# An antibody Fv against an ArsR family regulator

The target, an ArsR family transcriptional regulator from Chryseolinea: MNFENLITNDRRRKIFDAVMSQPGPFTIKQILSSAPDEGFNYYMVRELLQALTYRGFLTEESIRTNKAKGGRPTTLYILSKASR

The starting Fv, with each chain numbered sequentially: VH: DVQLQESGPSLVKPSQTLSLTCSVTGDSITNYGWSWIRKFPGNRLEYMGYVTDGGNTYYNPSLKSRISITRDTSKNQYYLDLNSVTTEDTATYYCANDSFQYWGQGTLVTVSA VL: DIVLTQSPATLSVTPGNSVSLSCRASQSVDELLHWYQQKSHESPRLLIKFADIKLSGIPSRFSGSGSGTDFTLSINSVETEDFGMYFCQQDNERSFTFGGGTKLEIK

Predicted starting complex, target first:
Amino acid sequence: MNFENLITNDRRRKIFDAVMSQPGPFTIKQILSSAPDEGFNYYMVRELLQALTYRGFLTEESIRTNKAKGGRPTTLYILSKASR
Amino acid sequence: DVQLQESGPSLVKPSQTLSLTCSVTGDSITNYGWSWIRKFPGNRLEYMGYVTDGGNTYYNPSLKSRISITRDTSKNQYYLDLNSVTTEDTATYYCANDSFQYWGQGTLVTVSA
Amino acid sequence: DIVLTQSPATLSVTPGNSVSLSCRASQSVDELLHWYQQKSHESPRLLIKFADIKLSGIPSRFSGSGSGTDFTLSINSVETEDFGMYFCQQDNERSFTFGGGTKLEIK
Repeated sequence: MNFENLITNDRRRKIFDAVMSQPGPFTIKQILSSAPDEGFNYYMVRELLQALTYRGFLTEESIRTNKAKGGRPTTLYILSKASR
Repeated sequence: DVQLQESGPSLVKPSQTLSLTCSVTGDSITNYGWSWIRKFPGNRLEYMGYVTDGGNTYYNPSLKSRISITRDTSKNQYYLDLNSVTTEDTATYYCANDSFQYWGQGTLVTVSA
Repeated sequence: DIVLTQSPATLSVTPGNSVSLSCRASQSVDELLHWYQQKSHESPRLLIKFADIKLSGIPSRFSGSGSGTDFTLSINSVETEDFGMYFCQQDNERSFTFGGGTKLEIK
């Protein structure tokens, strides 16, 4: 699978590398916290993850956190076996 | 080491356009999104808007008819234009990147007749 | 429009004591809540992003917690260098707003 047109600059490359190095299912916040000083932007991460999901490199799963009331489901991203 | 520096007029008359420049060194501006923030007298902060690494803009709705953020990748600079200023636009203006880890020192702009 | 309400507006504390600063959102911002310190004549300094992620170089006495609408910045054993303004900021769905700030001052 070709993803060159998703990796348009050094910041997006670093985000992609952080995603591909995840040992299992992950959330956006886990990507953001994996390199706190790299200055990853939430929307840049979300856009990349959405694009990878659309291309079949990731699948998404909604999970309910243990938040009592009013909490939104968290999106869990899972690397597809074909992309490993 | 990314560094940011605001430049522009310190005094602008009411009804004019306030134009500021943020000069970026240490990296290409295409690697980040870039923001403008201002601090009013009395320590209130306002997020004005930003331009993404791809060149798309997102503005505070309270400013959307008056604000423009643009960039010039060849000069490694990005810009704020704020139209039709009043004395209520007197503030210290900051440029910052989209993760808010890099900030300029701020520039005080006074709007006065 | 998401309003962030910080309380108290002013918090007087003797160095060595611990404090908690509150930020409440008018609607859920998930974990997209950030904390800044700003001292007189300085640019804001990002302390904590996404509710509880601390940047390197931020002293261990600072921590953040919360999600949704209720968020807290905690400072254990306040030091004299900690006095100044503290702001929360949210960016849920690119709706960027700051709270009104809490002034931390010497008692």

The site is largely helical. VH meets the target's Asn9 to Arg12 and the loop from Gly39 to Asn41, while VL covers its Lys29 to Asp37 and the helix bearing Tyr42, Tyr43 and Arg46. Every structure and binding effect here is computed, and none is measured. Each step alters the parent, the best design so far.

## VL at the target's Tyr43 and Lys29

Does changing VL asparagine 92 to glycine help, hurt or do neither? It is predicted to do neither. In CDR-L3, Asn92 only grazes the target's Tyr43. Glycine makes a backbone hydrogen bond to that tyrosine, but VL Arg94 loses its own, so the trade may simply be even.

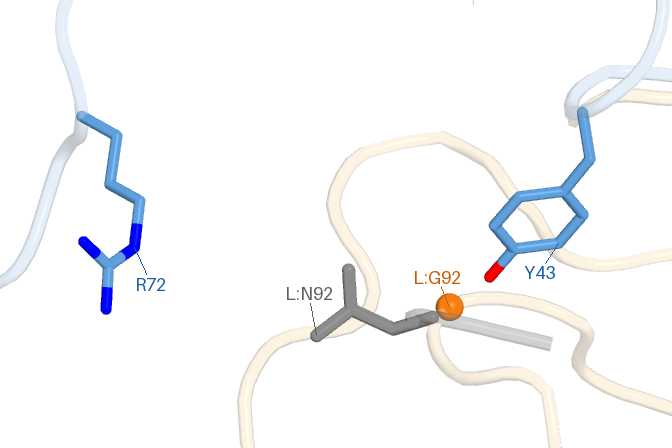
VL asparagine 92 to glycine near the target's Tyr43 and Arg72, with the old side chain gray, the new orange and target residues blue. Here and below, any dashes link polar atoms that lie close in one sampled model; the text counts only contacts that most of the models share.

What is the effect of VL glutamate 31 to aspartate on predicted affinity? About null. Both CDR-L1 acids lie against the target's Lys29 and form a salt bridge, the flexible lysine presumably accommodating either length.

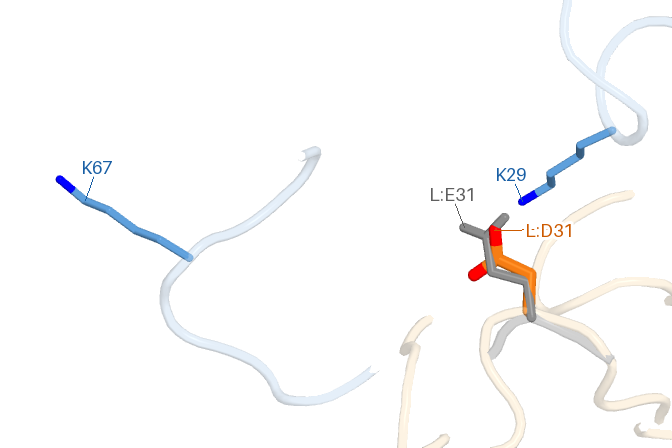
VL glutamate 31 to aspartate, with the target's Lys29 and Lys67.

## Contacts across both chains

Would the binder hold more firmly with VH threonine 30 to asparagine, plus VL aspartate 30 to leucine, arginine 94 to isoleucine and phenylalanine 96 to isoleucine? No, far less firmly, by prediction. In the parent, VH Thr30 bonds through its backbone to the target's Asn9, and VL Asp30 skims Arg72. VL Arg94 and Phe96 rest against the target's Tyr43, with Arg94 also pairing with Glu47. Isoleucine offers neither charge nor ring, but the variant cannot be placed reliably, leaving the cause open.

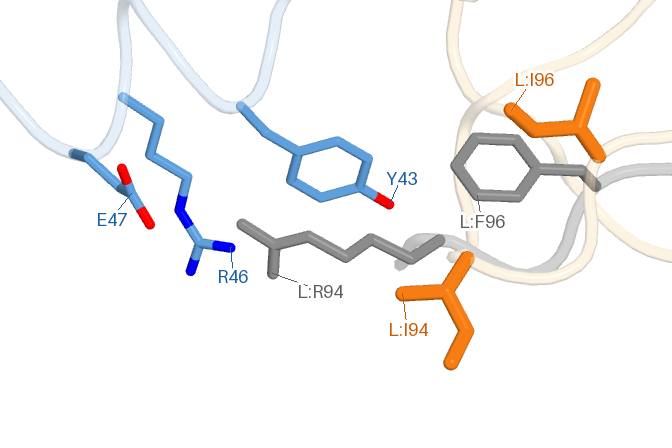
VL arginine 94 and phenylalanine 96, each to isoleucine, with the target's Tyr43, Arg46 and Glu47.

How should we rate VH aspartate 53 to glutamine and serine 99 to glycine, with VL aspartate 52 to glutamate and phenylalanine 96 to valine? Very harmful, the prediction says. VH Asp53 normally engages the target's Asn9, Arg12 and Met44, and glutamine cannot keep its salt bridge to Arg12. VH Ser99's bond to the target's Gly39, VL Asp52's pairing with Lys29 and VL Phe96's contact with Tyr43 are also at stake. No dependable complex emerges to separate these effects.

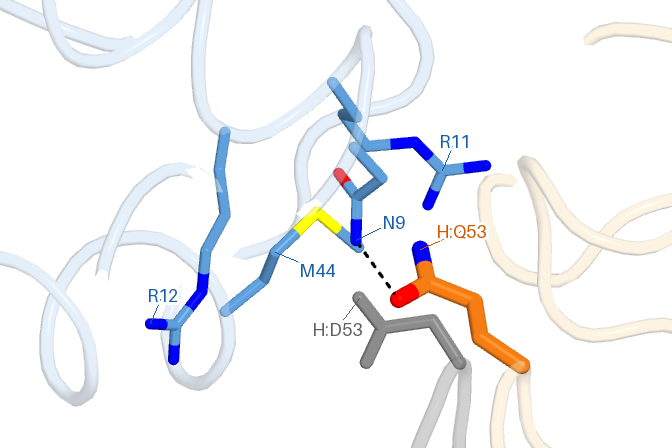
VH aspartate 53 to glutamine, with the target's Asn9, Arg11, Arg12 and Met44.

Is binding favored by VH aspartate 98 to leucine and serine 99 to asparagine, alongside VL isoleucine 53 to threonine and serine 56 to alanine? It is predicted to be strongly disfavored. The parent's CDR-H3 pair bonds to the target's Asn41 and Gly39. VL Ile53 covers the target's Lys29, Leu32 and Ser33, and VL Ser56 bonds to Asp37. Losing greasy surface and a hydroxyl could matter, though the new binding geometry is too uncertain to tell.

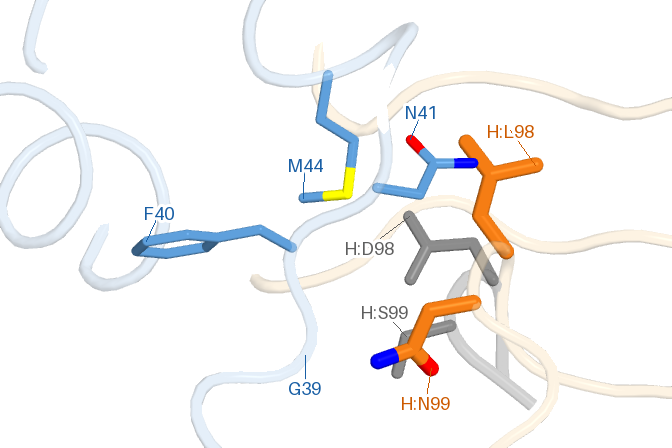
VH aspartate 98 to leucine and serine 99 to asparagine, with the target's Gly39, Phe40, Asn41 and Met44.

Does VL aspartate 30 to glycine help or hurt? It comes out neutral in the calculation. Either residue merely brushes the target's Arg72, so the acid apparently contributes little in this parent.

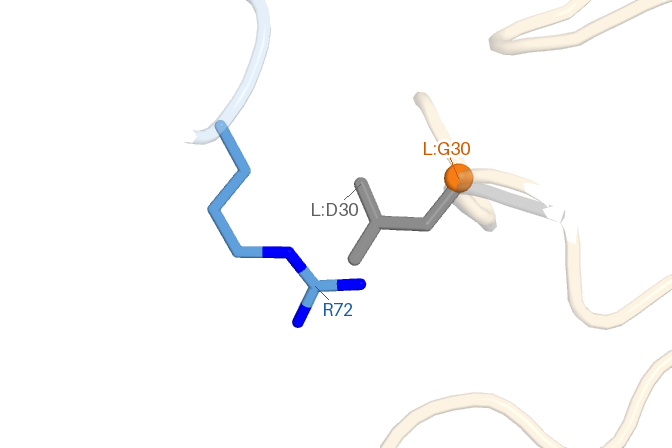
VL aspartate 30 to glycine, with the target's Arg72.

What happens to affinity with VH asparagine 31 to aspartate and tyrosine 32 to tryptophan, plus VL aspartate 52 to glutamate and aspartate 91 to glycine? The predicted effect is sharply negative. The original CDR-H1 pair bonds to the target's Asp10 backbone and leans on Arg11, while the VL acids meet Lys29 and Tyr43. The larger ring might crowd Arg11, but without a trustworthy pose no single change can be blamed. The starting design remains the parent.

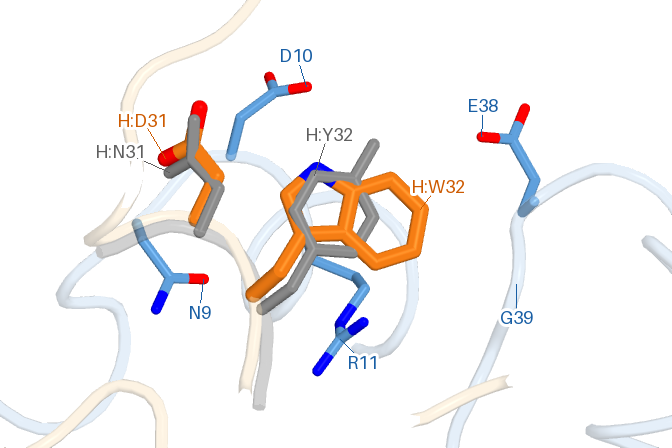
VH asparagine 31 to aspartate and tyrosine 32 to tryptophan, with the target's Asn9, Asp10 and Arg11.

## The target's Arg72 loop and Lys29

Would VL serine 28 to aspartate give a firmer hold? Yes, a firmer one is predicted. Ser28, in CDR-L1, has no lasting contact, whereas aspartate forms a salt bridge and a backbone hydrogen bond with the target's Arg72. VL Asn92 now bonds to that arginine too. Capturing this positive side chain seems to outweigh VL Phe96 easing away from the target's Tyr43. This design becomes the parent.

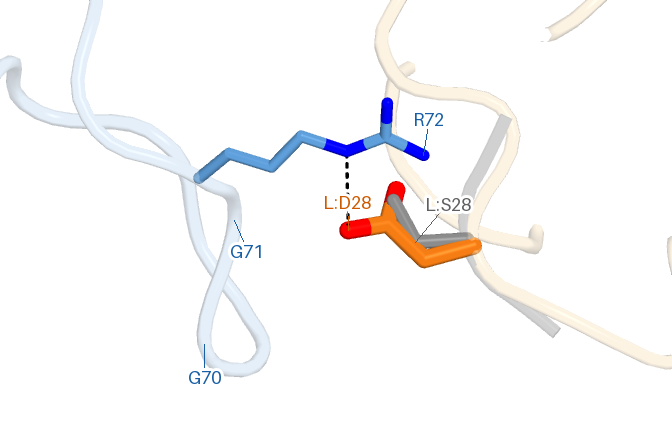
VL serine 28 to aspartate, with the target's Gly70, Gly71 and Arg72.

How do VL aspartate 28 to glutamate, leucine 32 to glutamate, glutamate 93 to leucine and phenylalanine 96 to valine rate together? As very harmful, in the model. Glu28 sits against the target's Gly70 and no longer holds Arg72, which VL Asp30 picks up. VL Glu32 still meets the target's Tyr42, but Leu93 gives up the links to Tyr43 and Arg46, and Val96 makes no stable contact. VH also loses bonds to the target's Asn9 and Asp10, so the cost may be spread widely.

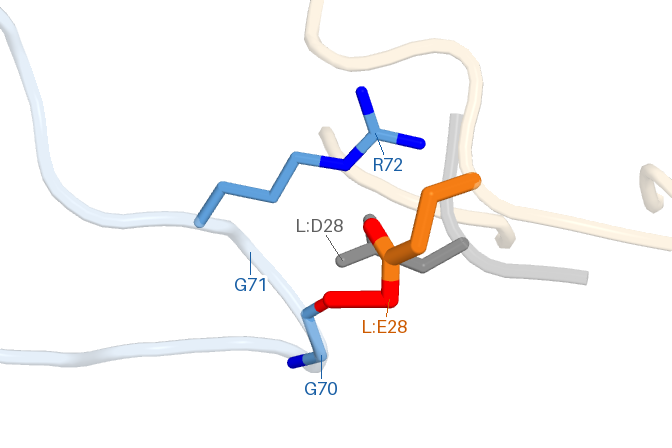
VL aspartate 28 to glutamate, with the target's Gly70, Gly71 and Arg72.

Does VL aspartate 52 to isoleucine favor binding? It strongly disfavors predicted binding. This CDR-L2 acid forms a salt bridge with the target's Lys29, and isoleucine finds no lasting partner. VL Ile53 also leaves that lysine and VL Glu93 loses the target's Arg46, although VL Phe96 returns to Tyr43. Because this change stands alone, it suggests that the charge pair anchors the loop.

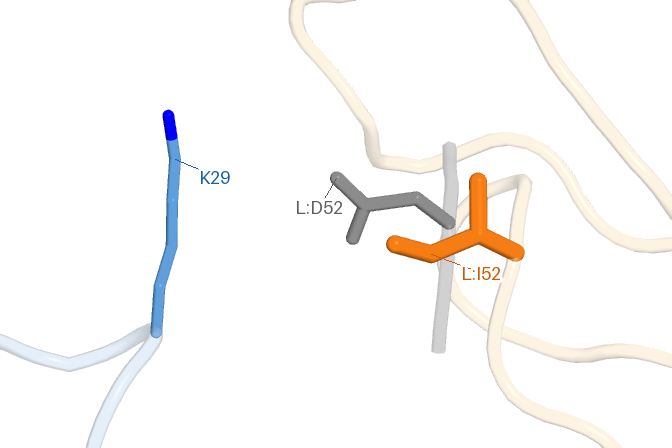
VL aspartate 52 to isoleucine, with the target's Lys29.

Do VH asparagine 31 to tryptophan and glutamine 101 to arginine, with VL aspartate 28 to glutamine and phenylalanine 50 to glutamate, help or hurt? They are predicted to hurt. VH Trp31 replaces a hydrogen bond to the target's Asp10 with surface contact, while VH Arg101 keeps the bond to Asp37's backbone. Uncharged VL Gln28 trades the target's Arg72 for Lys69 to Gly71. VL Glu50 stays by the target's Leu32 but loses the ring's contact with Tyr42, and VH Asp53 lets go of Arg12. Any of these losses could contribute.

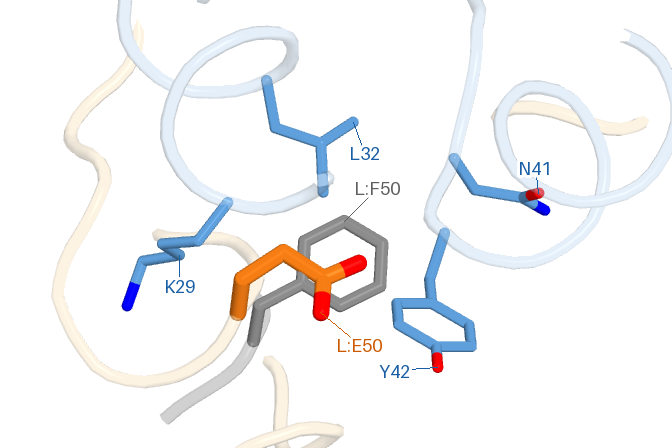
VL phenylalanine 50 to glutamate, with the target's Lys29, Leu32, Asn41 and Tyr42.

## The two flanks of the site

What is the effect of VH aspartate 53 to proline, with VL aspartate 28 to serine, glutamate 31 to aspartate and asparagine 92 to aspartate? Strongly negative for computed affinity. The first two changes remove the acids paired with the target's Arg12 and Arg72, and proline also constrains CDR-H2. The other two alter partners of the target's Lys29 and Arg72. The lost charges are plausible causes, but the model settles on no convincing arrangement.

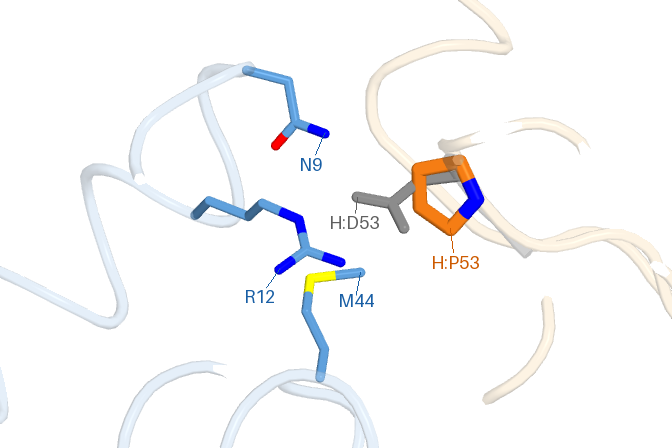
VH aspartate 53 to proline, laid onto the parent's pose, with the target's Asn9, Arg12 and Met44.

Would the binder grip more firmly with only VH aspartate 53 to phenylalanine? No, the predicted grip is far weaker. The ring just grazes the target's Thr8 and Asn9, abandoning the hydrogen bond to Asn9, the salt bridge to Arg12 and the contact with Met44. VH Thr30, Asn31 and Asp98 lose contacts too. A small acid seems to seat this flank, consistent with the glutamine and proline variants.

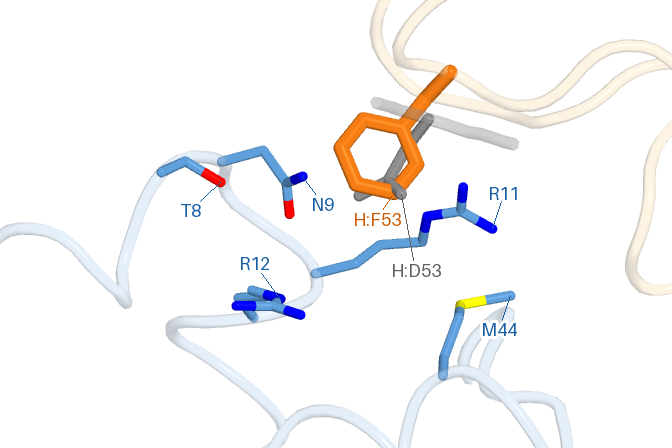
VH aspartate 53 to phenylalanine, with the target's Thr8, Asn9, Arg12 and Met44.

How should we rate VL aspartate 30 to glutamate, leucine 32 to lysine, aspartate 91 to glutamate and asparagine 92 to aspartate? Beneficial, according to the prediction. Position 30 switches its salt bridge from the target's Lys67 to Arg72, and position 92 turns its hydrogen bond to Arg72 into a salt bridge. VL Glu91 keeps the backbone bond to the target's Tyr43. VL Lys32 still lies against the target's Tyr42, despite the like charges of Arg46 and Arg72 nearby. Surrounding Arg72 with acids may explain the gain, though no change is isolated. All four pass into the new parent.

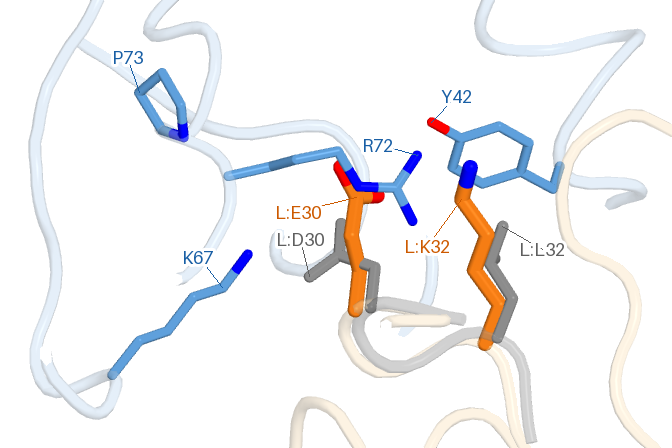
VL aspartate 30 to glutamate and leucine 32 to lysine, with the target's Tyr42, Lys67, Arg72 and Pro73.

Is binding favored by VH serine 99 to threonine, with VL lysine 54 to asparagine, serine 56 to arginine and arginine 94 to methionine? Predicted binding is heavily disfavored. VH Thr99 touches more of the target but loses the hydrogen bond to Gly39. VL position 54 stays marginal, Arg56 gains a salt bridge to the target's Asp37, and Met94 lies against Tyr43 without the backbone bond. Meanwhile, CDR-H1 loses hydrogen bonds to the target's Asn9, Asp10 and Arg11, which the added contacts apparently cannot repay.

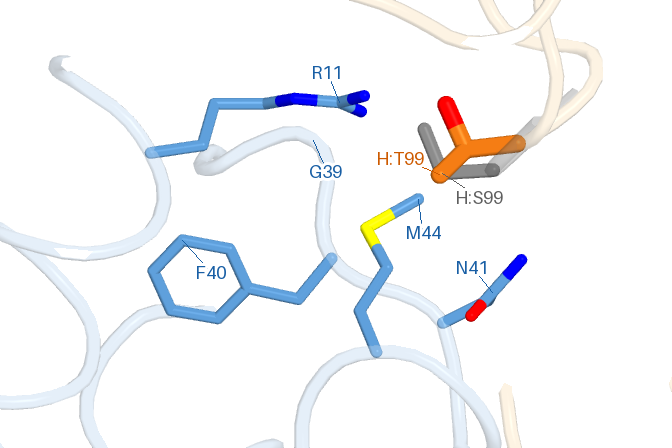
VH serine 99 to threonine, with the target's Arg11, Gly39, Phe40, Asn41 and Met44.

Does VH asparagine 31 to aspartate help or hurt by itself? Neither, in the prediction. The hydrogen bond to the target's Asp10 backbone gives way to glancing contacts. That bond therefore seems dispensable here, hinting that this change alone does not explain its earlier group's poor result.

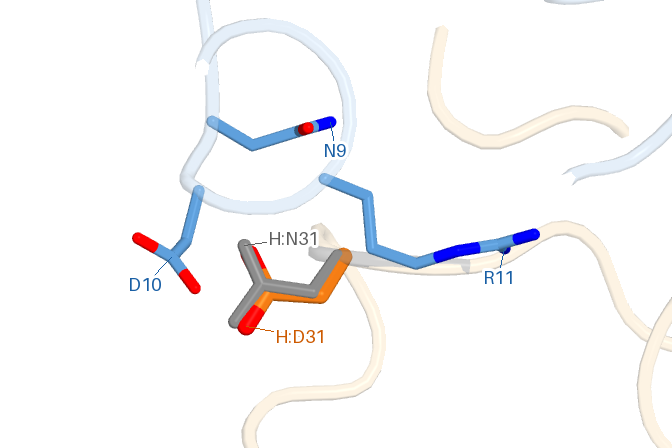
VH asparagine 31 to aspartate, with the target's Asn9, Asp10 and Arg11.

## What the target wants

The best design carries VL Asp28, Glu30, Lys32, Glu91 and Asp92, with VH unchanged: VH: DVQLQESGPSLVKPSQTLSLTCSVTGDSITNYGWSWIRKFPGNRLEYMGYVTDGGNTYYNPSLKSRISITRDTSKNQYYLDLNSVTTEDTATYYCANDSFQYWGQGTLVTVSA VL: DIVLTQSPATLSVTPGNSVSLSCRASQDVEEKLHWYQQKSHESPRLLIKFADIKLSGIPSRFSGSGSGTDFTLSINSVETEDFGMYFCQQEDERSFTFGGGTKLEIK

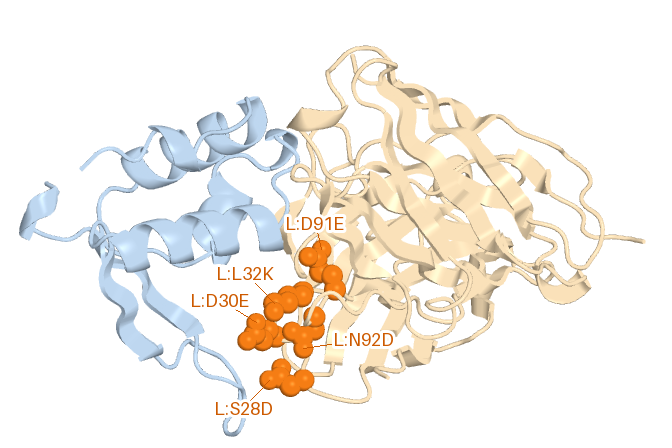
The whole final complex, with the target pale blue, the binder pale orange and side chains that differ from the start as orange spheres.

The predictions favor acids facing the target's basic residues: VH Asp53 at Arg12, VL Asp52 at Lys29 and VL Asp28 at Arg72. Further acids at VL 30 and 92 suit Arg72 as part of a group, and VL 31 accepts either acid.

Between these anchors, the favored design keeps aromatic and aliphatic side chains, with VH Tyr32 on the target's Arg11, VL Phe50 on Leu32 and Tyr42, and VL Ile53 on Leu32 and Ser33. It also keeps hydrogen bonds from CDR-H3 to the target's Gly39 and Asn41, and from CDR-L3 to Tyr43. The evidence for these is weaker, coming mostly from grouped changes.

Above all, the predictions argue against hydrophobic replacements for VH Asp53 or VL Asp52, and against combinations that loosen VH from the target's Asn9 to Arg12.